Editing a minibinder against bovine gamma-glutamylaminecyclotransferase

The target is gamma-glutamylaminecyclotransferase from Bos taurus.

Target sequence: MPGPECKWSTTETGAPCGTDDSSGRLAPVFVYGTLKTGQPNHRVLLDGAHGRAAFRGRAHTLEPYPLVIAGEHNIPRLLNLPGRGHRVFGEVYEVDERMLRFLDEFESCPDMYQRTRLHVALEGVRGPLECFVYTTATYPPEWVHLPYLDDYDSQGKHGLRYNPRENR

Starting binder sequence: DRIREVKRALMRESDDDDALRAANLLLRELRRRGERNIVSISYERIRRENSDGRYSAKNTYYILTVRYSDGSSRTYTVYASELPPDQ

Structure prediction before any mutation:
Amino acid sequence: MPGPECKWSTTETGAPCGTDDSSGRLAPVFVYGTLKTGQPNHRVLLDGAHGRAAFRGRAHTLEPYPLVIAGEHNIPRLLNLPGRGHRVFGEVYEVDERMLRFLDEFESCPDMYQRTRLHVALEGVRGPLECFVYTTATYPPEWVHLPYLDDYDSQGKHGLRYNPRENR
Amino acid sequence: DRIREVKRALMRESDDDDALRAANLLLRELRRRGERNIVSISYERIRRENSDGRYSAKNTYYILTVRYSDGSSRTYTVYASELPPDQ
Repeated sequence: MPGPECKWSTTETGAPCGTDDSSGRLAPVFVYGTLKTGQPNHRVLLDGAHGRAAFRGRAHTLEPYPLVIAGEHNIPRLLNLPGRGHRVFGEVYEVDERMLRFLDEFESCPDMYQRTRLHVALEGVRGPLECFVYTTATYPPEWVHLPYLDDYDSQGKHGLRYNPRENR
Repeated sequence: DRIREVKRALMRESDDDDALRAANLLLRELRRRGERNIVSISYERIRRENSDGRYSAKNTYYILTVRYSDGSSRTYTVYASELPPDQ
């Protein structure tokens, strides 16, 4: 596969799913799926070619959300239906603007996922922290009846193994 | 411009994330070319097994049919190997 920067670069996202600050400001991003430590795509965050991401800590959402494993390739999806499902466990990373733009492209934002904001309880920090998150707002209606998870593990007891790109 | 509606309709009906990526890639290119009046898109996935009986992205492609408000249509081919990385 060619380097992701050459194919995925977008020069124009008038709504970049949030504020873009090229002065080097870091943004907190909550990840709940394959980007988490120990999960199939975690290396995306570690690749300096994409920008910088610093692990800030483990967290869970303050509001419940449906976290489902869905679609033909068993991809974890956080459905934008606050108030349903569980408080979802995940990780917060502080990312620079390069990494945030890369993640927007990696998540096909806004076309497939939408970068929104939610509040988390971050370990070791008092009070809520507002983070960016990639949610799914448009999906087949039957997904709301899939089992809801509180903590995604690609090797979990659900038996729904993530199907990586090379095997599709 | 109805492209957002077209994309949302496909997202509601498809379990195939790669089909969605292929459609998005194509629709971005058609918009870049200045095409307008797209009213729908549909797809057919074509998969070929490897010699070991498994599928791979190198052998998978999508035939996309784009329909226009004047009733015309065009077909396009997008290979799974050309798709952006997974989400």

All structures and binding effects described here are predicted by computation, and none has been measured in a laboratory.

Problem: My colleague expects the binder's Arg12→Ile/Ser81→Tyr variant to bind more poorly than the parent sequence, meaning the best design so far. Is that so?

Solution: No, predicted binding is comparable, and the starting design stays. The edits remove a positive charge from the first helix and put an aromatic ring in a loop. Neither version can be placed reliably on the target, so contacts offer no explanation.

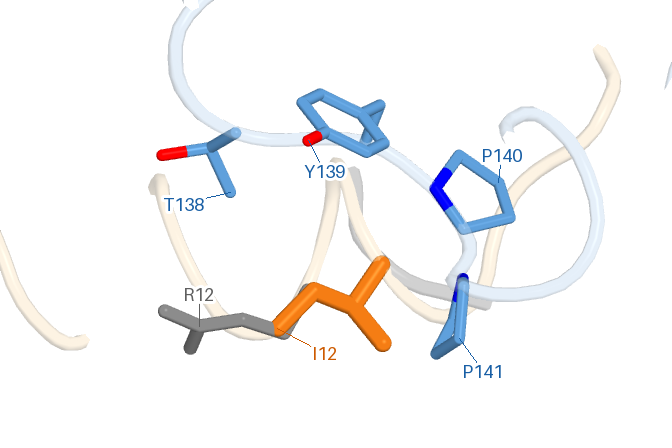
Binder edit Arg12→Ile, with the old side chain in gray, the new one in orange, and target residues Thr138, Tyr139, Pro140 and Pro141 in blue. Dashes in these pictures mark polar contacts in a single prediction; the text goes by what most predictions agree on, which may be fewer bonds.

Problem: What is the expected effect of Arg45→Glu/Pro85→Tyr on binding?

Solution: It is expected to diminish binding, and the pair is dropped. One edit reverses a charge in the binder's first strand, and the other replaces a rigid proline in its tail. The binding position remains uncertain, leaving the cause unclear.

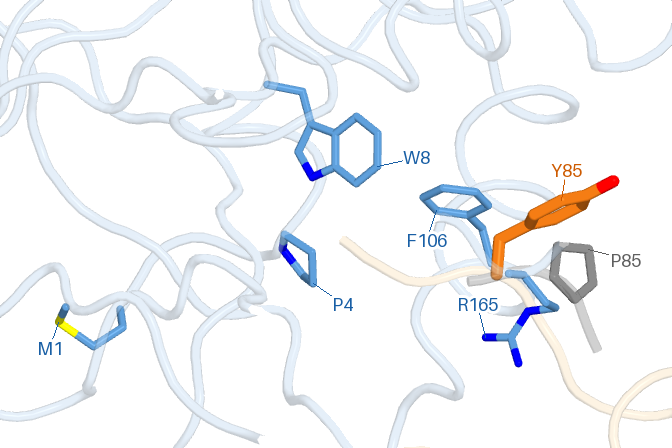
Binder edit Pro85→Tyr, with target residues including Trp8, Phe106 and Arg165.

Problem: Is Lys7→Asn/Asp16→His neutral as far as predicted binding goes?

Solution: No, it is predicted to be detrimental and is not kept. The binder gives up a positive charge in its first helix and a negative one in the following loop. Again there is no dependable model of the complex to show why.

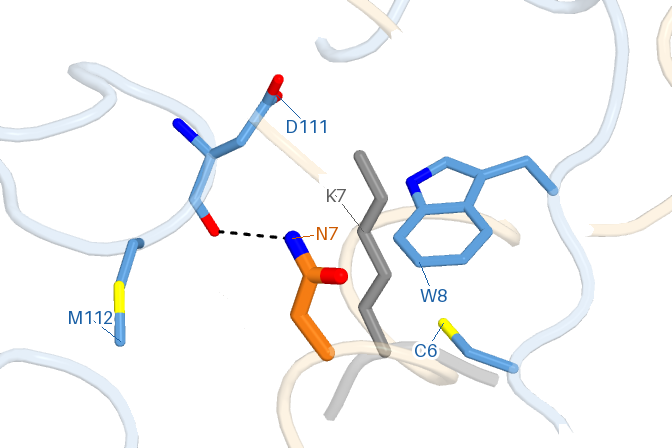
Binder edit Lys7→Asn, with target residues Cys6, Trp8, Asp111 and Met112.

Problem: Is it true that the Asp16→Asn/Asp17→His variant is predicted to bind more poorly than the parent sequence?

Solution: No, it is predicted to bind far more strongly and becomes the parent sequence. The binder now has a well-defined place on the target. Its His17, in the second helix, rests against target Ile75 and Met112 and hydrogen bonds to target Arg77. Its Asn16, in the preceding loop, only grazes target Glu72 and His73.

Histidine plausibly suits this partly hydrophobic patch better than a charged aspartate, and removing negative charge may ease the approach to target Glu72. Since the edits come together, neither can take the credit alone.

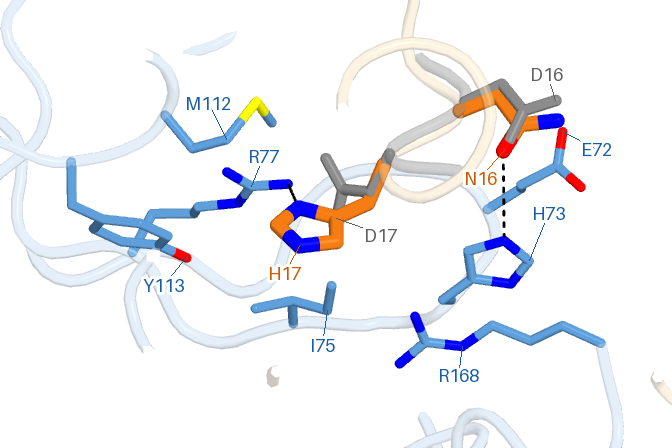
Binder edits Asp16→Asn/Asp17→His, with target residues including Glu72, His73, Ile75, Arg77 and Met112.

Problem: In short, what should we expect Leu25→Arg/Gln87→Asn to do to binding?

Solution: It is expected to have little effect, so the parent sequence stands. In the binder's second helix, Leu25 brushes target Trp8, while Arg25 finds no lasting partner. At the binder's end, Gln87 hydrogen bonds to target Thr34, Glu107 and Tyr113 and lies against Ile75 and Phe106. The shorter Asn87 bonds to target Thr34, Asn41 and Tyr162 and stays against Phe106. One set of polar partners may be standing in for another.

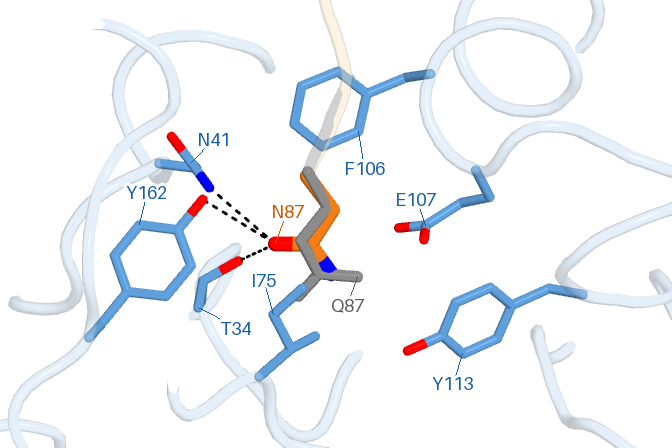
Binder edit Gln87→Asn, with target residues including Thr34, Asn41, Phe106, Glu107 and Tyr162.

Problem: Is Glu13→Arg/Ser40→Gly a neutral change in the predictions?

Solution: No, it is predicted to be slightly beneficial, and both edits are carried forward. Binder positions 13, in the first helix, and 40, in the first strand, make no persistent target contact before or after. Elsewhere, binder Arg8 comes to rest on target Thr138, and binder Met11 on target Asp111. The small gain seems indirect and cannot be assigned to either edit.

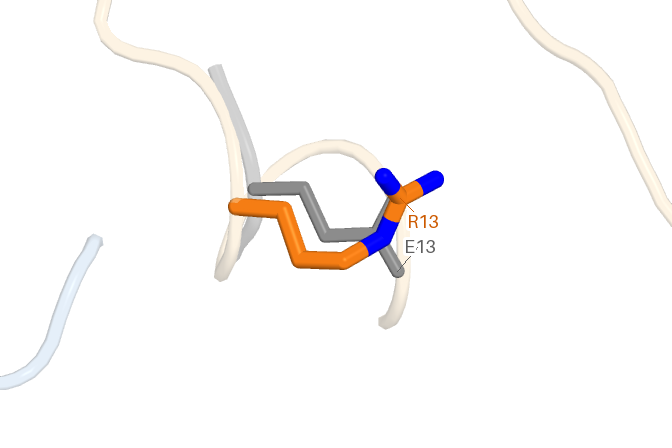
Binder edit Glu13→Arg, with no target residue near enough to draw.

Problem: My colleague expects the Arg45→Glu variant to bind more poorly than the parent sequence. Do the predictions agree?

Solution: Yes, predicted binding is weaker, and arginine stays. Binder Arg45, in the first strand, forms a salt bridge with target Glu72, whereas glutamate puts a negative charge beside that same acid. Turning attraction into repulsion is the likely cause, although binder Met11 also loses touch with target Asp111 and Met112.

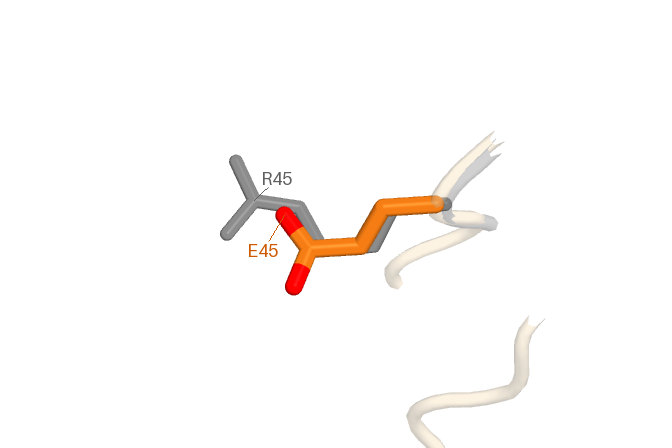
Binder edit Arg45→Glu, with the old binder overlaid on the new pose and no target residue within drawing range.

Problem: What effect is His17→Tyr/Leu83→Val expected to have on binding?

Solution: It is expected to diminish binding, and the pair is set aside. Binder Tyr17 lies against target Ile75, Met112 and Tyr113 as histidine does, but touches Arg77 without the hydrogen bond. In the binder's tail, Val83 keeps the backbone hydrogen bond that Leu83 makes to target Arg165, while binder Asp86 loses its bond to target Ser108. The larger ring may fit less well, or the branched valine may disturb the tail, and this trial cannot separate the two.

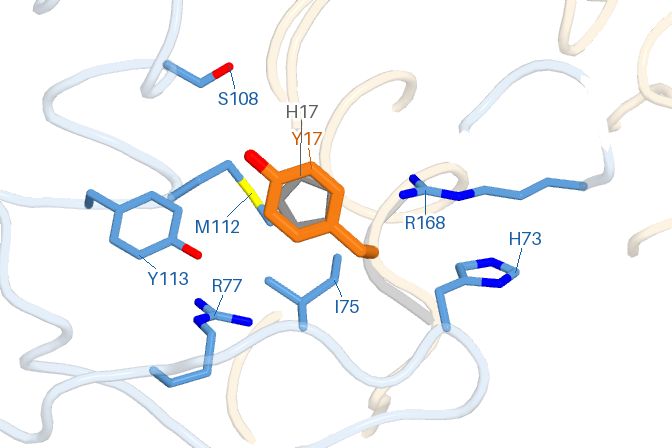
Binder edit His17→Tyr, with target residues including Ile75, Arg77, Met112 and Tyr113.

Problem: Does Arg8→Glu/Ser56→Asp count as neutral for predicted binding?

Solution: Yes, it is predicted to be about neutral and is not adopted. Binder Glu8, in the first helix, keeps arginine's contact with target Thr138 and also meets target Glu5, where added contact may offset the clash of like charges. Binder loop position 56 only skims target Glu166 and Arg168 with either side chain.

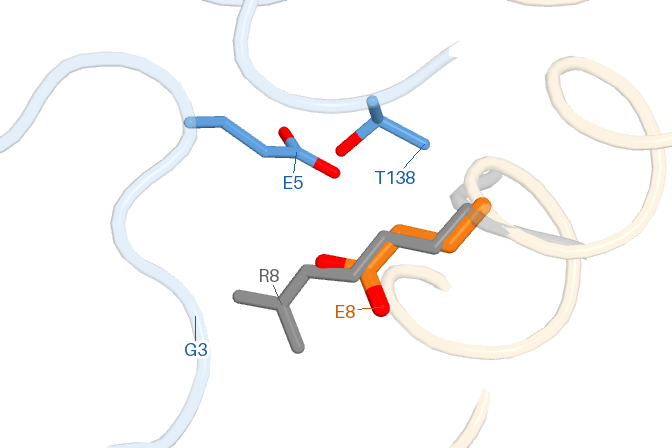
Binder edit Arg8→Glu, with target residues Gly3, Glu5 and Thr138.

Problem: Is the Asp86→Pro/Gln87→Ala variant predicted to bind more poorly than the parent sequence?

Solution: Yes, its computed binding is weaker, so the original tail remains. Binder Asp86 has a salt bridge to target Arg165 and a hydrogen bond to Ser108, while binder Gln87 bonds to target Thr34, Glu107 and Tyr113 and, through its backbone, Arg168. All of these disappear. Proline instead leans on target Phe102 and Phe106, and alanine on Phe102. In this parent sequence, those nonpolar contacts apparently fail to make up for the polar ones.

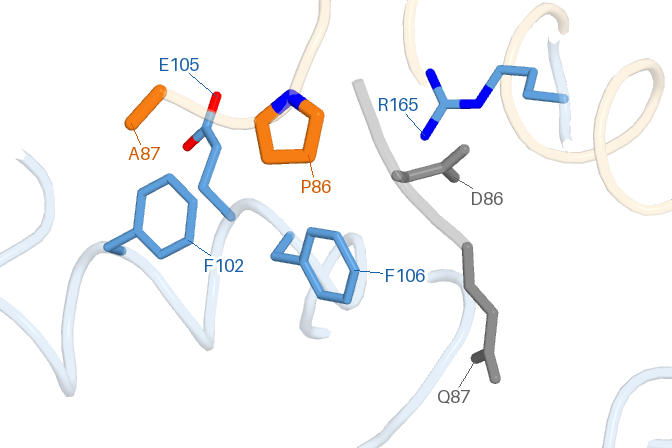
Binder edits Asp86→Pro/Gln87→Ala, with the old binder overlaid on the new pose beside target Phe102, Glu105, Phe106 and Arg165.

Problem: How is Met11→Phe/Tyr68→Arg expected to affect binding?

Solution: It is expected to make little difference, and the parent sequence is retained. In the binder's first helix, Phe11 covers target Asp111, Met112 and Thr138 just as methionine does, suggesting that either large hydrophobic side chain serves. Binder position 68, in the second strand, has no regular target partner in either form.

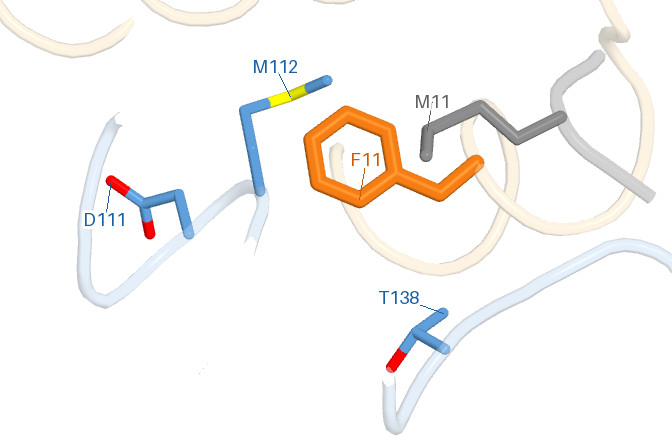
Binder edit Met11→Phe, with target residues Asp111, Met112 and Thr138.

Problem: Is Arg45→Tyr/Thr60→His neutral as far as modelled binding goes?

Solution: No, it is predicted to be detrimental and is discarded. Binder Tyr45 gives up the salt bridge to target Glu72 and finds no replacement. In the second strand, binder Thr60 sits against target Arg168 and hydrogen bonds to its backbone, whereas His60 hardly reaches it. The binder also shifts on the target. The result fits the earlier evidence for arginine at position 45, but either edit could contribute.

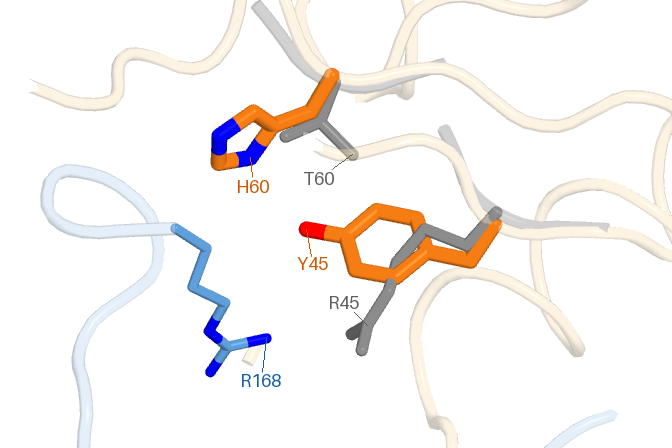
Binder edits Arg45→Tyr/Thr60→His, with the old binder overlaid on the new pose beside target Arg168.

Problem: Would you expect, as my colleague does, that the Lys7→Phe variant binds more poorly than the parent sequence?

Solution: No, it is predicted to bind far more strongly and becomes the parent sequence. Binder Lys7, in the first helix, forms a salt bridge with target Asp111. Phe7 gives that up but lies across both Asp111 and Met112 of the target. Covering the hydrophobic methionine is plausibly worth more than a charge pair that competes with water.

The binder's second helix also gains hydrogen bonds, from its Arg21 to the target's Glu105 backbone, its Asn24 to target Asp111, and its Arg28 to the target's Cys109 backbone. Binder His17 loses its bond to target Arg77, so that bond appears dispensable.

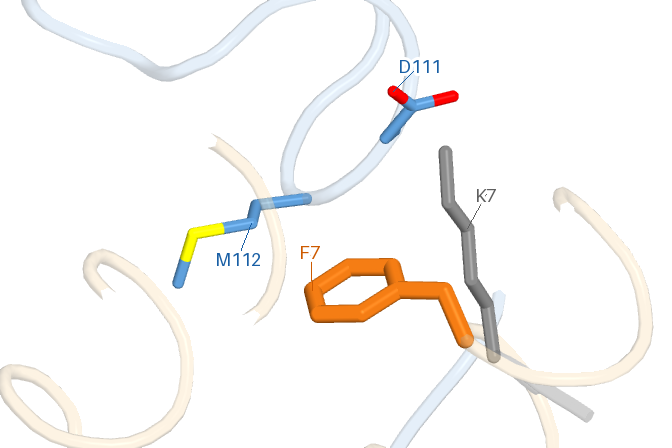
Binder edit Lys7→Phe, with target residues Asp111 and Met112.

Problem: What is the expected effect of Asp86→Pro/Gln87→Ala on this parent sequence?

Solution: It is expected to leave binding about the same and is not carried forward. The binder's tail loses its salt bridge to target Arg165 and its hydrogen bonds to target Thr34 and Glu107. This time, however, binder Ala87 keeps the backbone bond to target Arg168 and rests against Arg165, while binder Pro86 meets target Phe106. The retained backbone bond, or firmer support from the helices, may explain why the same edits now cost less.

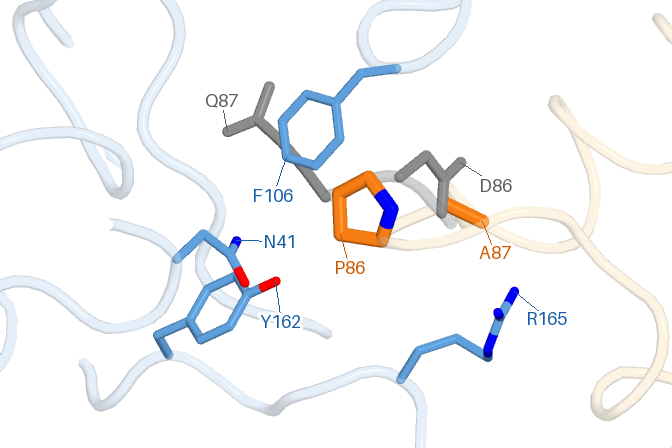
Binder edits Asp86→Pro/Gln87→Ala, with the old binder overlaid on the new pose beside target Asn41, Phe106, Tyr162 and Arg165.

Problem: Is Asp18→Glu a neutral change for predicted binding?

Solution: Yes, it is predicted to be roughly neutral, and aspartate stays. Binder Asp18, in the second helix, forms salt bridges with target Arg165 and Arg168. The longer glutamate keeps the bridge to Arg165 and still touches Arg168, so preserving the negative charge seems sufficient.

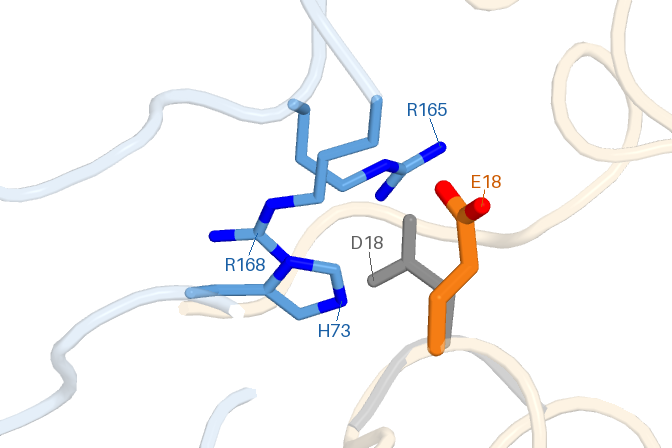
Binder edit Asp18→Glu, with target residues His73, Arg165 and Arg168.

The best design overall carries Lys7→Phe/Glu13→Arg/Asp16→Asn/Asp17→His/Ser40→Gly. It is predicted to bind far better than the start, through a confidently modelled interface.

Final binder sequence: DRIREVFRALMRRSDNHDALRAANLLLRELRRRGERNIVGISYERIRRENSDGRYSAKNTYYILTVRYSDGSSRTYTVYASELPPDQ

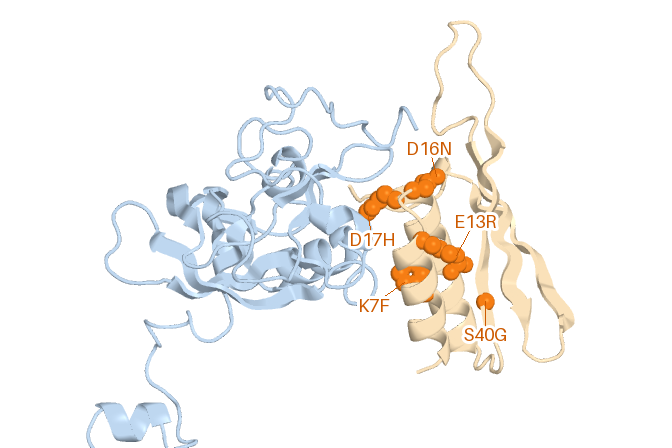
The whole final complex, with the target in pale blue, the binder in pale orange, and side chains that differ from the start as orange spheres.

For this target, the predictions favor a binder that surrounds target Met112 with rings and hydrophobic side chains: phenylalanine at binder position 7, methionine or phenylalanine at 11, leucine at 20, and histidine at 17 with a neutral asparagine beside it at 16. Around that patch they favor complementary charges, namely binder Arg45 facing target Glu72 and an acid at binder position 18 facing target Arg165. Binder Arg4, Arg21 and Arg28 meet the target's acidic Glu105 and Asp111 region, although these arginines, like binder Leu20, are untested by edits. Binder Thr60 and the tail hold the target's Arg165 to Arg168 stretch, where polar Asp86 and Gln87 on the binder are the safer choice, though replaceable once Phe7 is present.

The predictions argue against an acid at binder position 45, lysine in place of phenylalanine at 7, and paired aspartates at 16 and 17. They also disfavor His17→Tyr/Leu83→Val and Arg45→Tyr/Thr60→His, each judged only as a pair.